User: The target is an iron-sulfur cluster biosynthesis protein from Bhargavaea, or possibly one domain of it.

Target sequence: MFAVSDASKEELAKRLQSAGRPFVRLRMRESCLLSLKLTLVESAQPGDREFSKDGFCFLINEGELHYFKGKTLDYLPDQTGFRQFEMID

Starting minibinder: SKKGKKIYVAPEDFAAKHGISLIELKLLFLAFRKERPGKPQTAELFREHLARKLGRKEFASKPDEEIEALFDEMMDQLNQ

Structure prediction before any mutation:
């Protein structure tokens, strides 16, 4: 479905260990530009599809799967210089 | 270190909780670092910076685990 960069794996492991939550939920927000929203959650919600990958459990809404297919989850600086998760080609 | 788990505070969540934008919070943090070239940059000093710039008594309290966690995360996000 999608790839996960080494930088993302390191950061996700840190956050999951700290949060004590089992799932990484991915949402794609559409306003002027597509943007990823990544949250750590206790459980799936209706319409979520579960993906086990690289030792992580991801949740993606069924209606949003097309935003993630063939992409890479990466962790890199935004225009202010702060690193954030993004979906990249 | 990772003895007892530290809480995690996402800058986006902190900003929303306190009614400011994420970009405002990022700019406040960057301004804090620019005001202190070559001087100590600590979570406590960042808390004082927020209290001054935002004029909000909610940032006057100590200790504040949320601010310490925020400071650590924002430092990590800026460093390679």
């Amino acid at each position: 479905m999608f790839a996960v960069s080494d930088a993302s794996k390191e950061e996700l492991a840190k956050r999951l260990q700290s949060a004590g939550r089992p799932f990484v939920r991915l949402r794609m927000r559409e306003s002027c530009l597509l943007s990823l929203k990544l949250t750590l959650v206790e459980s799936a919600q209706p319409g979520d599809r579960e993906f086990s990958k690289d030792g992580f459990c991801f949740l993606i809404n069924e209606g949003e799967l097309h935003y993630f297919k063939g992409k890479t989850l990466d962790y890199l600086p935004d225009q202010t210089g702060f690193r954030q998760f993004e979906m990249i080609d | 270190s990772k003895k007892g788990k530290k809480i995690y505070v996402a800058p986006e969540d902190f900003a929303a909780k306190h009614g400011i934008s994420l970009i405002e919070l990022k700019l406040l943090f960057l301004a804090f670092r620019k005001e202190r070239p070559g001087k100590p940059q600590t979570a406590e000093l960042f808390r004082e910076h927020l209290a001054r710039k935002l004029g909000r008594k909610e940032f006057a309290s100590k200790p504040d685990e949320e601010i310490e966690a925020l400071f650590d995360e924002m430092m990590d996000q800026l460093n390679q």

Expert: The structures here are all modelled, so every effect on binding is a prediction rather than a measurement.

User: What does p.Leu78Phe do, in the binder's fifth helix?

Expert: It is predicted to impair binding. Leu78 rests against the target's Gly81 and Phe82, and with phenylalanine there the binder finds no reliable placement. The larger, stiffer ring may not fit where leucine does. The starting design remains the running best.

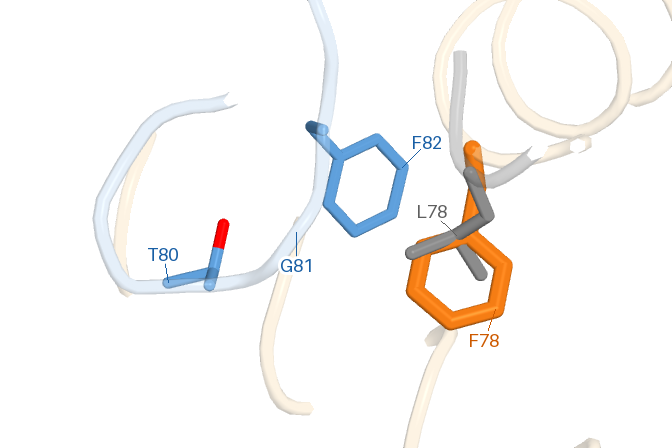
Binder p.Leu78Phe near target Thr80, Gly81 and Phe82, with the old side chain gray, the new one orange and target residues blue. These views use one predicted model apiece and draw its polar contacts as dashes; some don't hold up in repeat predictions, and the text doesn't count them.

User: And p.Glu73Gln, in the same helix?

Expert: Binding is expected to stay about the same. Glu73 forms salt bridges with the target's Lys14 and Arg15 but sits near its like-charged Glu11. Neutral glutamine gives up the bridges and hydrogen-bonds to Glu11 instead, while binder Asp76 now lies near that glutamate. Gains and losses plausibly cancel, and the mutation is not kept.

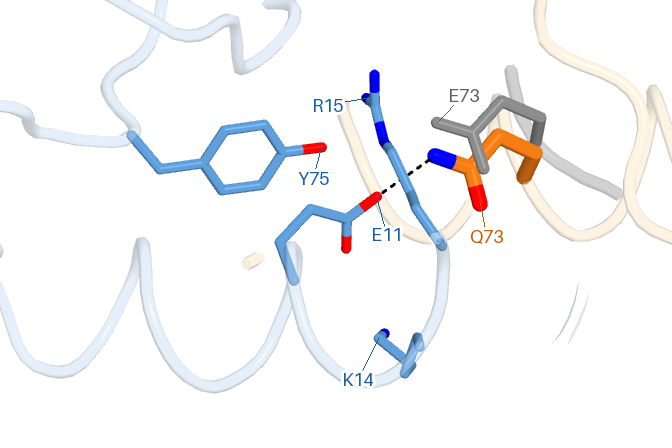
Binder p.Glu73Gln with target Glu11, Lys14, Arg15 and Tyr75.

User: What about p.Gln80Thr, at the binder's C-terminus?

Expert: No real change in binding is predicted. Either residue only grazes the target's Arg83, so there seems little to gain or lose, although binder Asp76 again ends up near target Glu11. Gln80 stays.

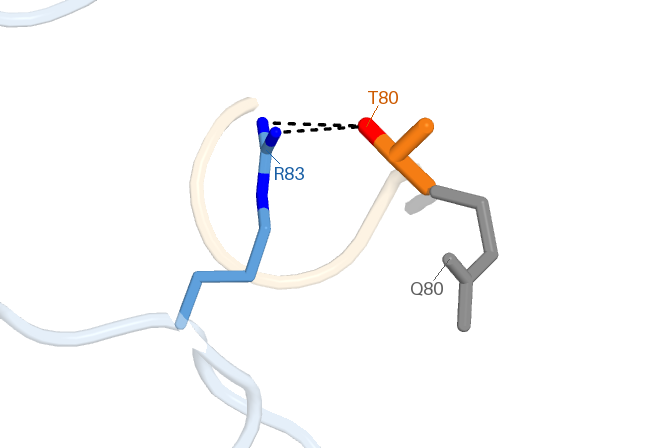
Binder p.Gln80Thr beside target Arg83.

User: How do p.Lys6Tyr and p.Phe29Tyr fare together?

Expert: The pair is expected to hurt, and the complex can no longer be modelled with confidence. Lys6, in a binder loop, hydrogen-bonds through backbone to the target's Ser18, and Phe29, in the second helix, lies against the target's Phe82. A hydroxyl might be unwelcome in that nonpolar contact, but neither mutation is tested alone, so the cause is open. Both are dropped.

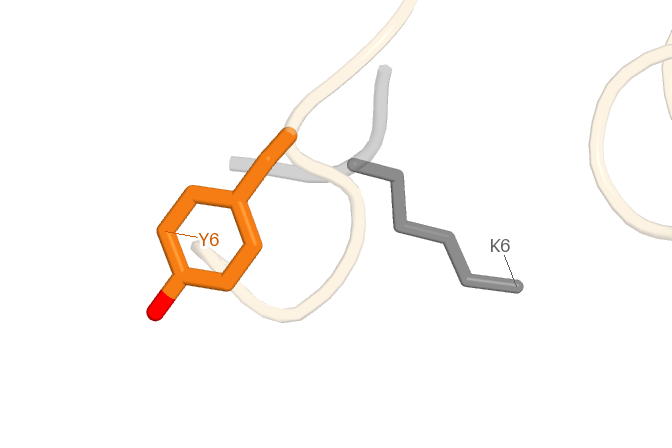
Binder p.Lys6Tyr, overlaid on the earlier design's pose, with no target residue close enough to draw.

User: Suppose p.Ala10Asp is combined with p.Glu73Gln.

Expert: This variant is predicted to improve binding. Ala10, in a binder loop, has no lasting contact, whereas aspartate forms a salt bridge with the target's Lys37. Binder Glu12 also gains one with target Arg29. Gln73 holds no steady contact here, and the binder loses the packing of Lys26 on target Thr80 and of Gln77 on target Phe82.

Since p.Glu73Gln alone makes little difference, the new acid facing a basic patch is the likelier cause, though the two may act together. Both enter the running best.

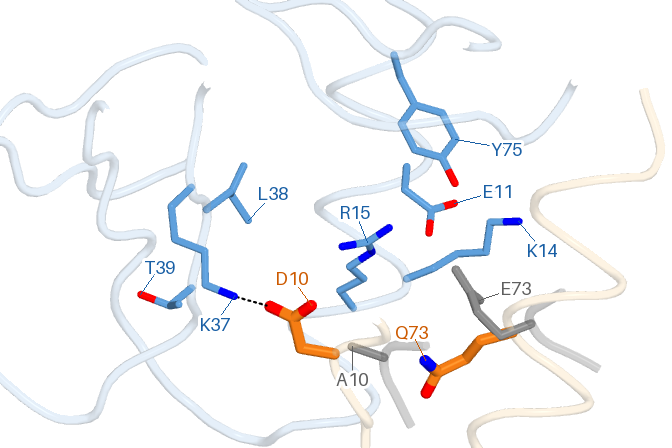
Binder p.Ala10Asp and p.Glu73Gln, with target residues including Glu11, Lys14, Arg15 and Lys37.

User: What happens with p.Gln77Ile, in the fifth helix?

Expert: It is expected to hurt badly. Gln77 shares a backbone-to-backbone hydrogen bond with the target's Arg83, and the isoleucine variant has no trustworthy docked position. A branched, nonpolar side chain may disturb that pairing or suit the polar surroundings poorly. The running best is unchanged.

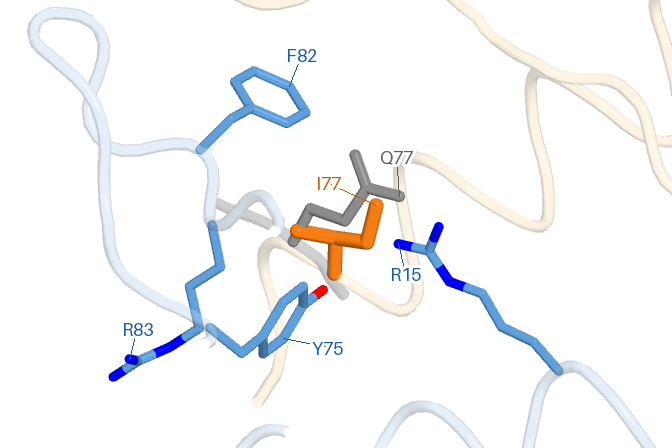
Binder p.Gln77Ile with target Arg15, Tyr75, Phe82 and Arg83.

User: And p.Lys26Ser, in the second helix?

Expert: That is predicted to impair binding severely. Lys26 makes a salt bridge with the target's Asp78, lies along Phe82 and hydrogen-bonds to Gln84. With serine, the binder's placement becomes uncertain, probably because it has neither the charge nor the reach for those contacts. Lysine stays.

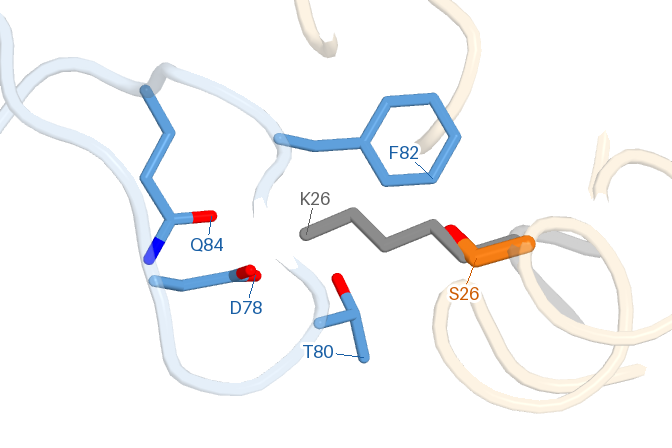
Binder p.Lys26Ser, overlaid on the earlier design's pose, with target Asp78, Thr80, Phe82 and Gln84.

User: How does p.Asp76Ser do, in the fifth helix?

Expert: It is expected to help. Asp76 has a salt bridge with the target's Lys14 but also lies close to its acidic Glu11, and serine only brushes either. Elsewhere, binder Tyr8 gains packing against target Ala19 and Leu40, while binder Lys26 loses its hydrogen bond to target Gln84. Relief from repulsion, perhaps with better seating of Tyr8, seems to outweigh the losses. Ser76 joins the running best.

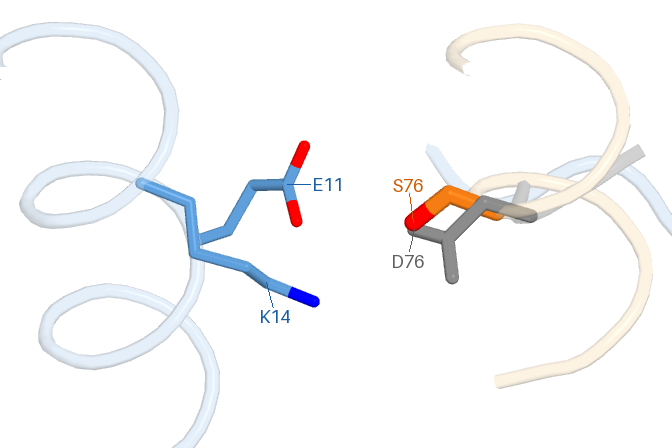
Binder p.Asp76Ser with target Glu11 and Lys14.

User: What about p.Tyr8Glu in the loop, with p.Asp13Glu in the first helix?

Expert: Together they are predicted to impair binding greatly. Tyr8 hydrogen-bonds to the target's Arg15 and nestles against Arg15, Ser18, Ala19 and Leu40, while Glu8 scarcely reaches the last two. Asp13's salt bridge with target Lys37 fades to a faint contact with Glu13, despite the unchanged charge. Binder Lys26 does regain its bond to target Gln84. Either mutation could account for the decline, and neither is kept.

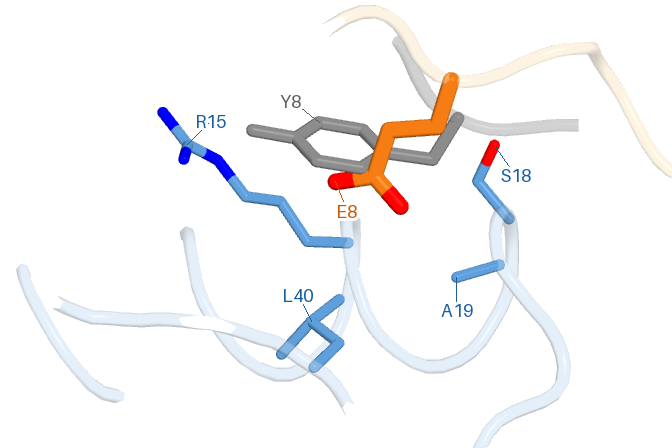
Binder p.Tyr8Glu with target Arg15, Ser18, Ala19 and Leu40.

User: What does p.Met74Ile do, in the fifth helix?

Expert: It is expected to hurt a great deal. Met74 presses against the target's Phe82, and with isoleucine no dependable complex emerges. Both are hydrophobic, so shape probably matters: methionine is long and flexible, whereas isoleucine branches near the backbone. Met74 is retained.

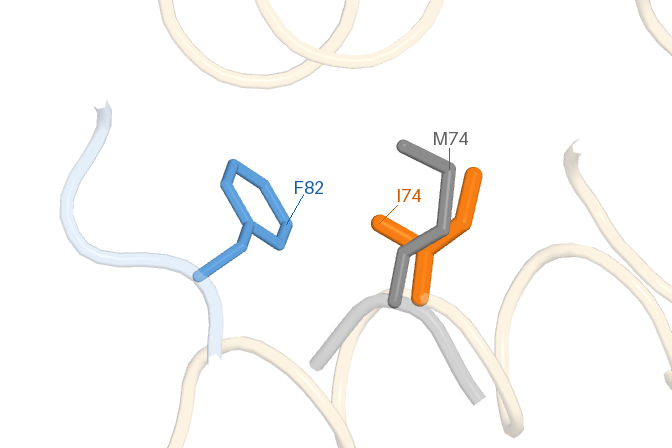
Binder p.Met74Ile beside target Phe82.

User: And p.Tyr8Ile?

Expert: This is predicted to impair binding. Isoleucine keeps no steady contact with the target, giving up tyrosine's hydrogen bond to Arg15 and all of its packing. Nonpolar character alone appears insufficient here, so Tyr8 stays.

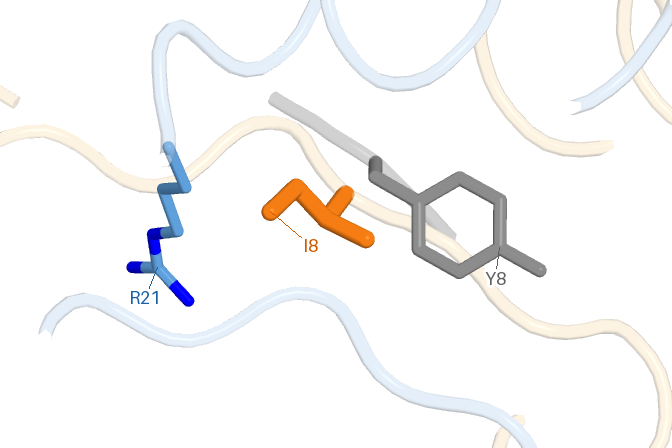
Binder p.Tyr8Ile near target Arg21, with the old binder overlaid on the new pose.

User: What if it is p.Tyr8Arg instead?

Expert: Arginine is expected to hurt substantially. It still lies against the target's Arg15, but brings positive charge alongside it and loses both the hydrogen bond and the packing on Ser18, Ala19 and Leu40. Binder Glu12 also loses a salt bridge with target Lys37. Repulsion likely compounds the loss of the ring, and the variant is set aside.

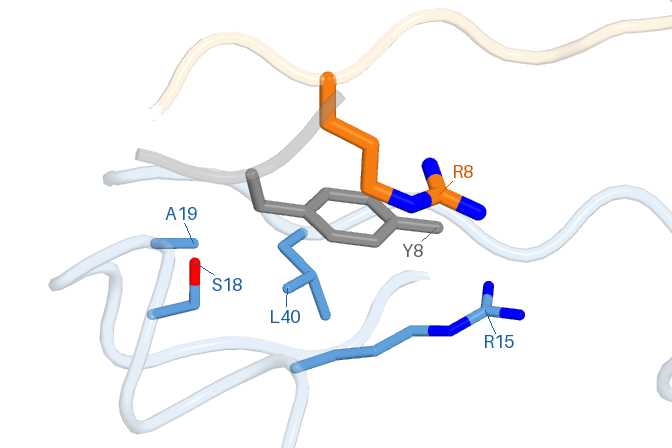
Binder p.Tyr8Arg with target Arg15, Ser18, Ala19 and Leu40.

User: How does p.Gln77Asp fare?

Expert: It is predicted to improve binding. Aspartate keeps glutamine's backbone pairing with the target's Arg83 and adds a salt bridge to Arg15, a hydrogen bond to Tyr75 and packing on Phe82. It does lie near the target's Glu11, but the new contacts apparently more than pay for that. Asp77 goes into the running best.

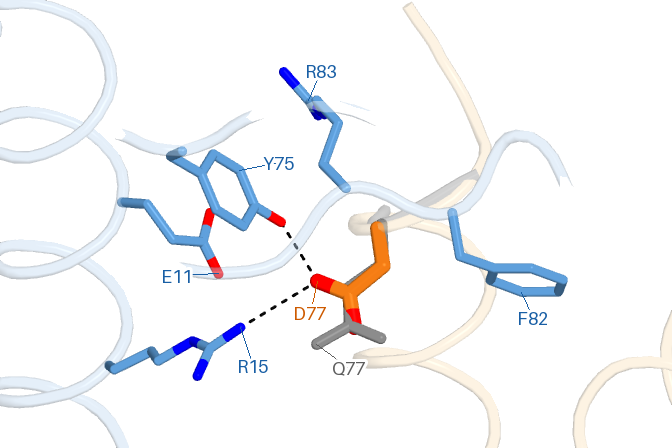
Binder p.Gln77Asp with target Glu11, Arg15, Tyr75, Phe82 and Arg83.

User: What about p.Tyr8Gln together with p.Asn79Ala, near the C-terminus?

Expert: The combination is expected to hurt. Of tyrosine's contacts, Gln8 keeps only the packing on target Ala19. Asn79 has a hydrogen bond through backbone to target Arg83, which alanine merely skims. Binder Lys5 gains contact with target Gly20, but binder Glu12 loses its bridge to target Lys37. Losing the ring fits the other position 8 results, though the two effects cannot be separated. Neither is carried forward.

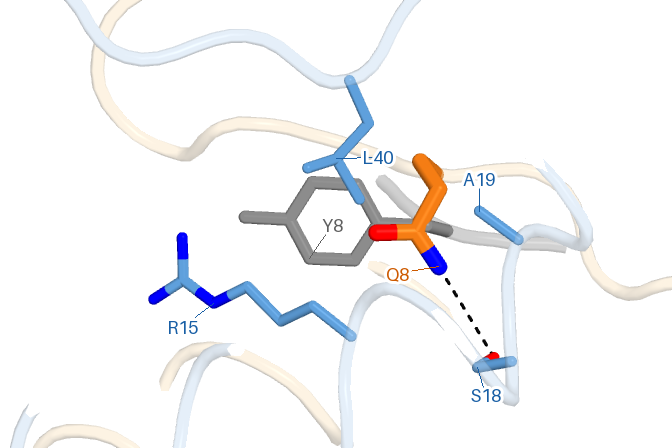
Binder p.Tyr8Gln with target Arg15, Ser18, Ala19 and Leu40.

User: And p.Asp77Ser?

Expert: It is predicted to impair binding sharply. Serine preserves backbone bonding to the target's Arg83 and removes the like charge near Glu11, but forfeits the contacts with Arg15, Tyr75 and Phe82. Binder Tyr8 also slips off target Ala19 and Leu40, and binder Gln73 loses a hydrogen bond it has by now formed with target Glu11. This suggests that the carboxylate matters beyond the backbone pairing. Asp77 stays.

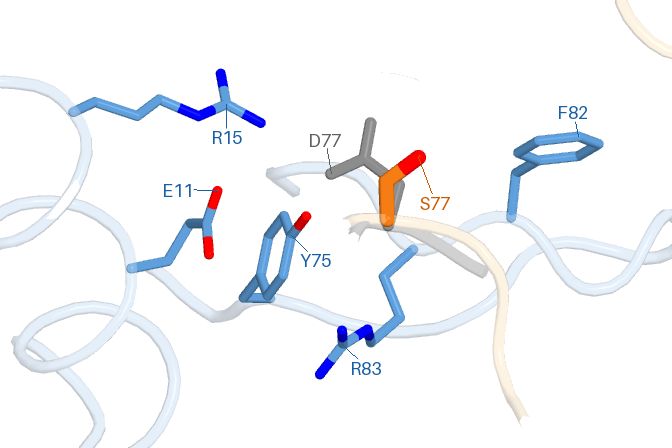
Binder p.Asp77Ser with target Glu11, Arg15, Tyr75, Phe82 and Arg83.

User: What does p.Lys26Tyr do?

Expert: It is expected to hurt heavily. In the running best, Lys26 pairs with the target's Asp78 and lies across Thr80 and Phe82, and the tyrosine variant cannot be placed with confidence. Both small serine and bulky tyrosine fare poorly here, which points to a need for lysine's charge and flexible reach. The mutation is not kept.

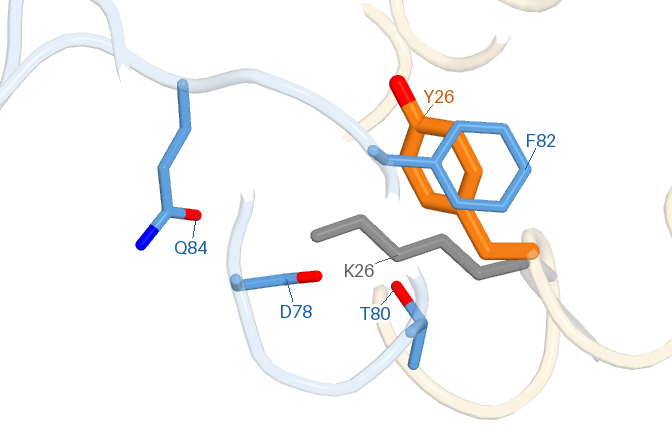
Binder p.Lys26Tyr, overlaid on the earlier design's pose, with target Asp78, Thr80, Phe82 and Gln84.

User: Which design is best overall?

Expert: The one carrying p.Ala10Asp, p.Glu73Gln, p.Asp76Ser and p.Gln77Asp. These are predicted to improve binding greatly over the start, and the interface is modelled with confidence.

Its sequence: SKKGKKIYVDPEDFAAKHGISLIELKLLFLAFRKERPGKPQTAELFREHLARKLGRKEFASKPDEEIEALFDQMMSDLNQ

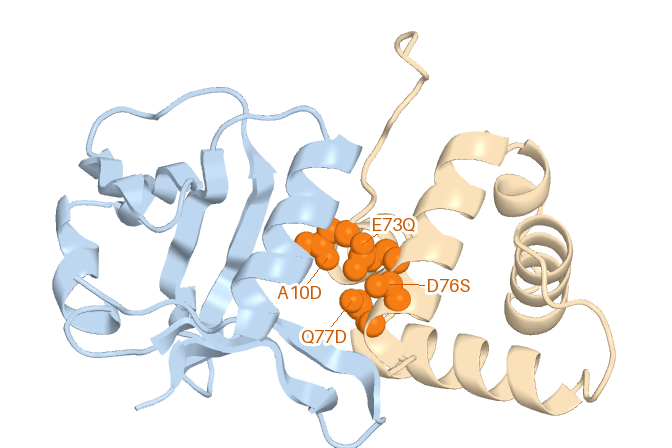
The whole final complex, with the target pale blue, the binder pale orange and side chains that differ from the start as orange spheres.

User: What does this target want from a binder?

Expert: The predictions favor a close nonpolar fit around the target's Phe82, supplied by binder Phe29, Leu30, Met74 and Leu78. Binder Lys26 adds to that packing while offering a positive charge to target Asp78.

The target's Arg15 is best met by tyrosine at binder position 8, which also covers target Ser18, Ala19 and Leu40, and by aspartate at 77, which also engages target Tyr75 and the backbone of Arg83. Binder acids at 10, 12 and 13 suit the basic patch of target Arg29 and Lys37. Near target Glu11, neutral serine is preferred to aspartate at binder position 76, while 73 accepts glutamate or glutamine.

The predictions argue against isoleucine at binder positions 74 or 77, phenylalanine at 78, and giving up Tyr8, Lys26 or Asp77. They also discourage a positive charge beside target Arg15, or an acid near target Glu11 unless strong contacts offset it.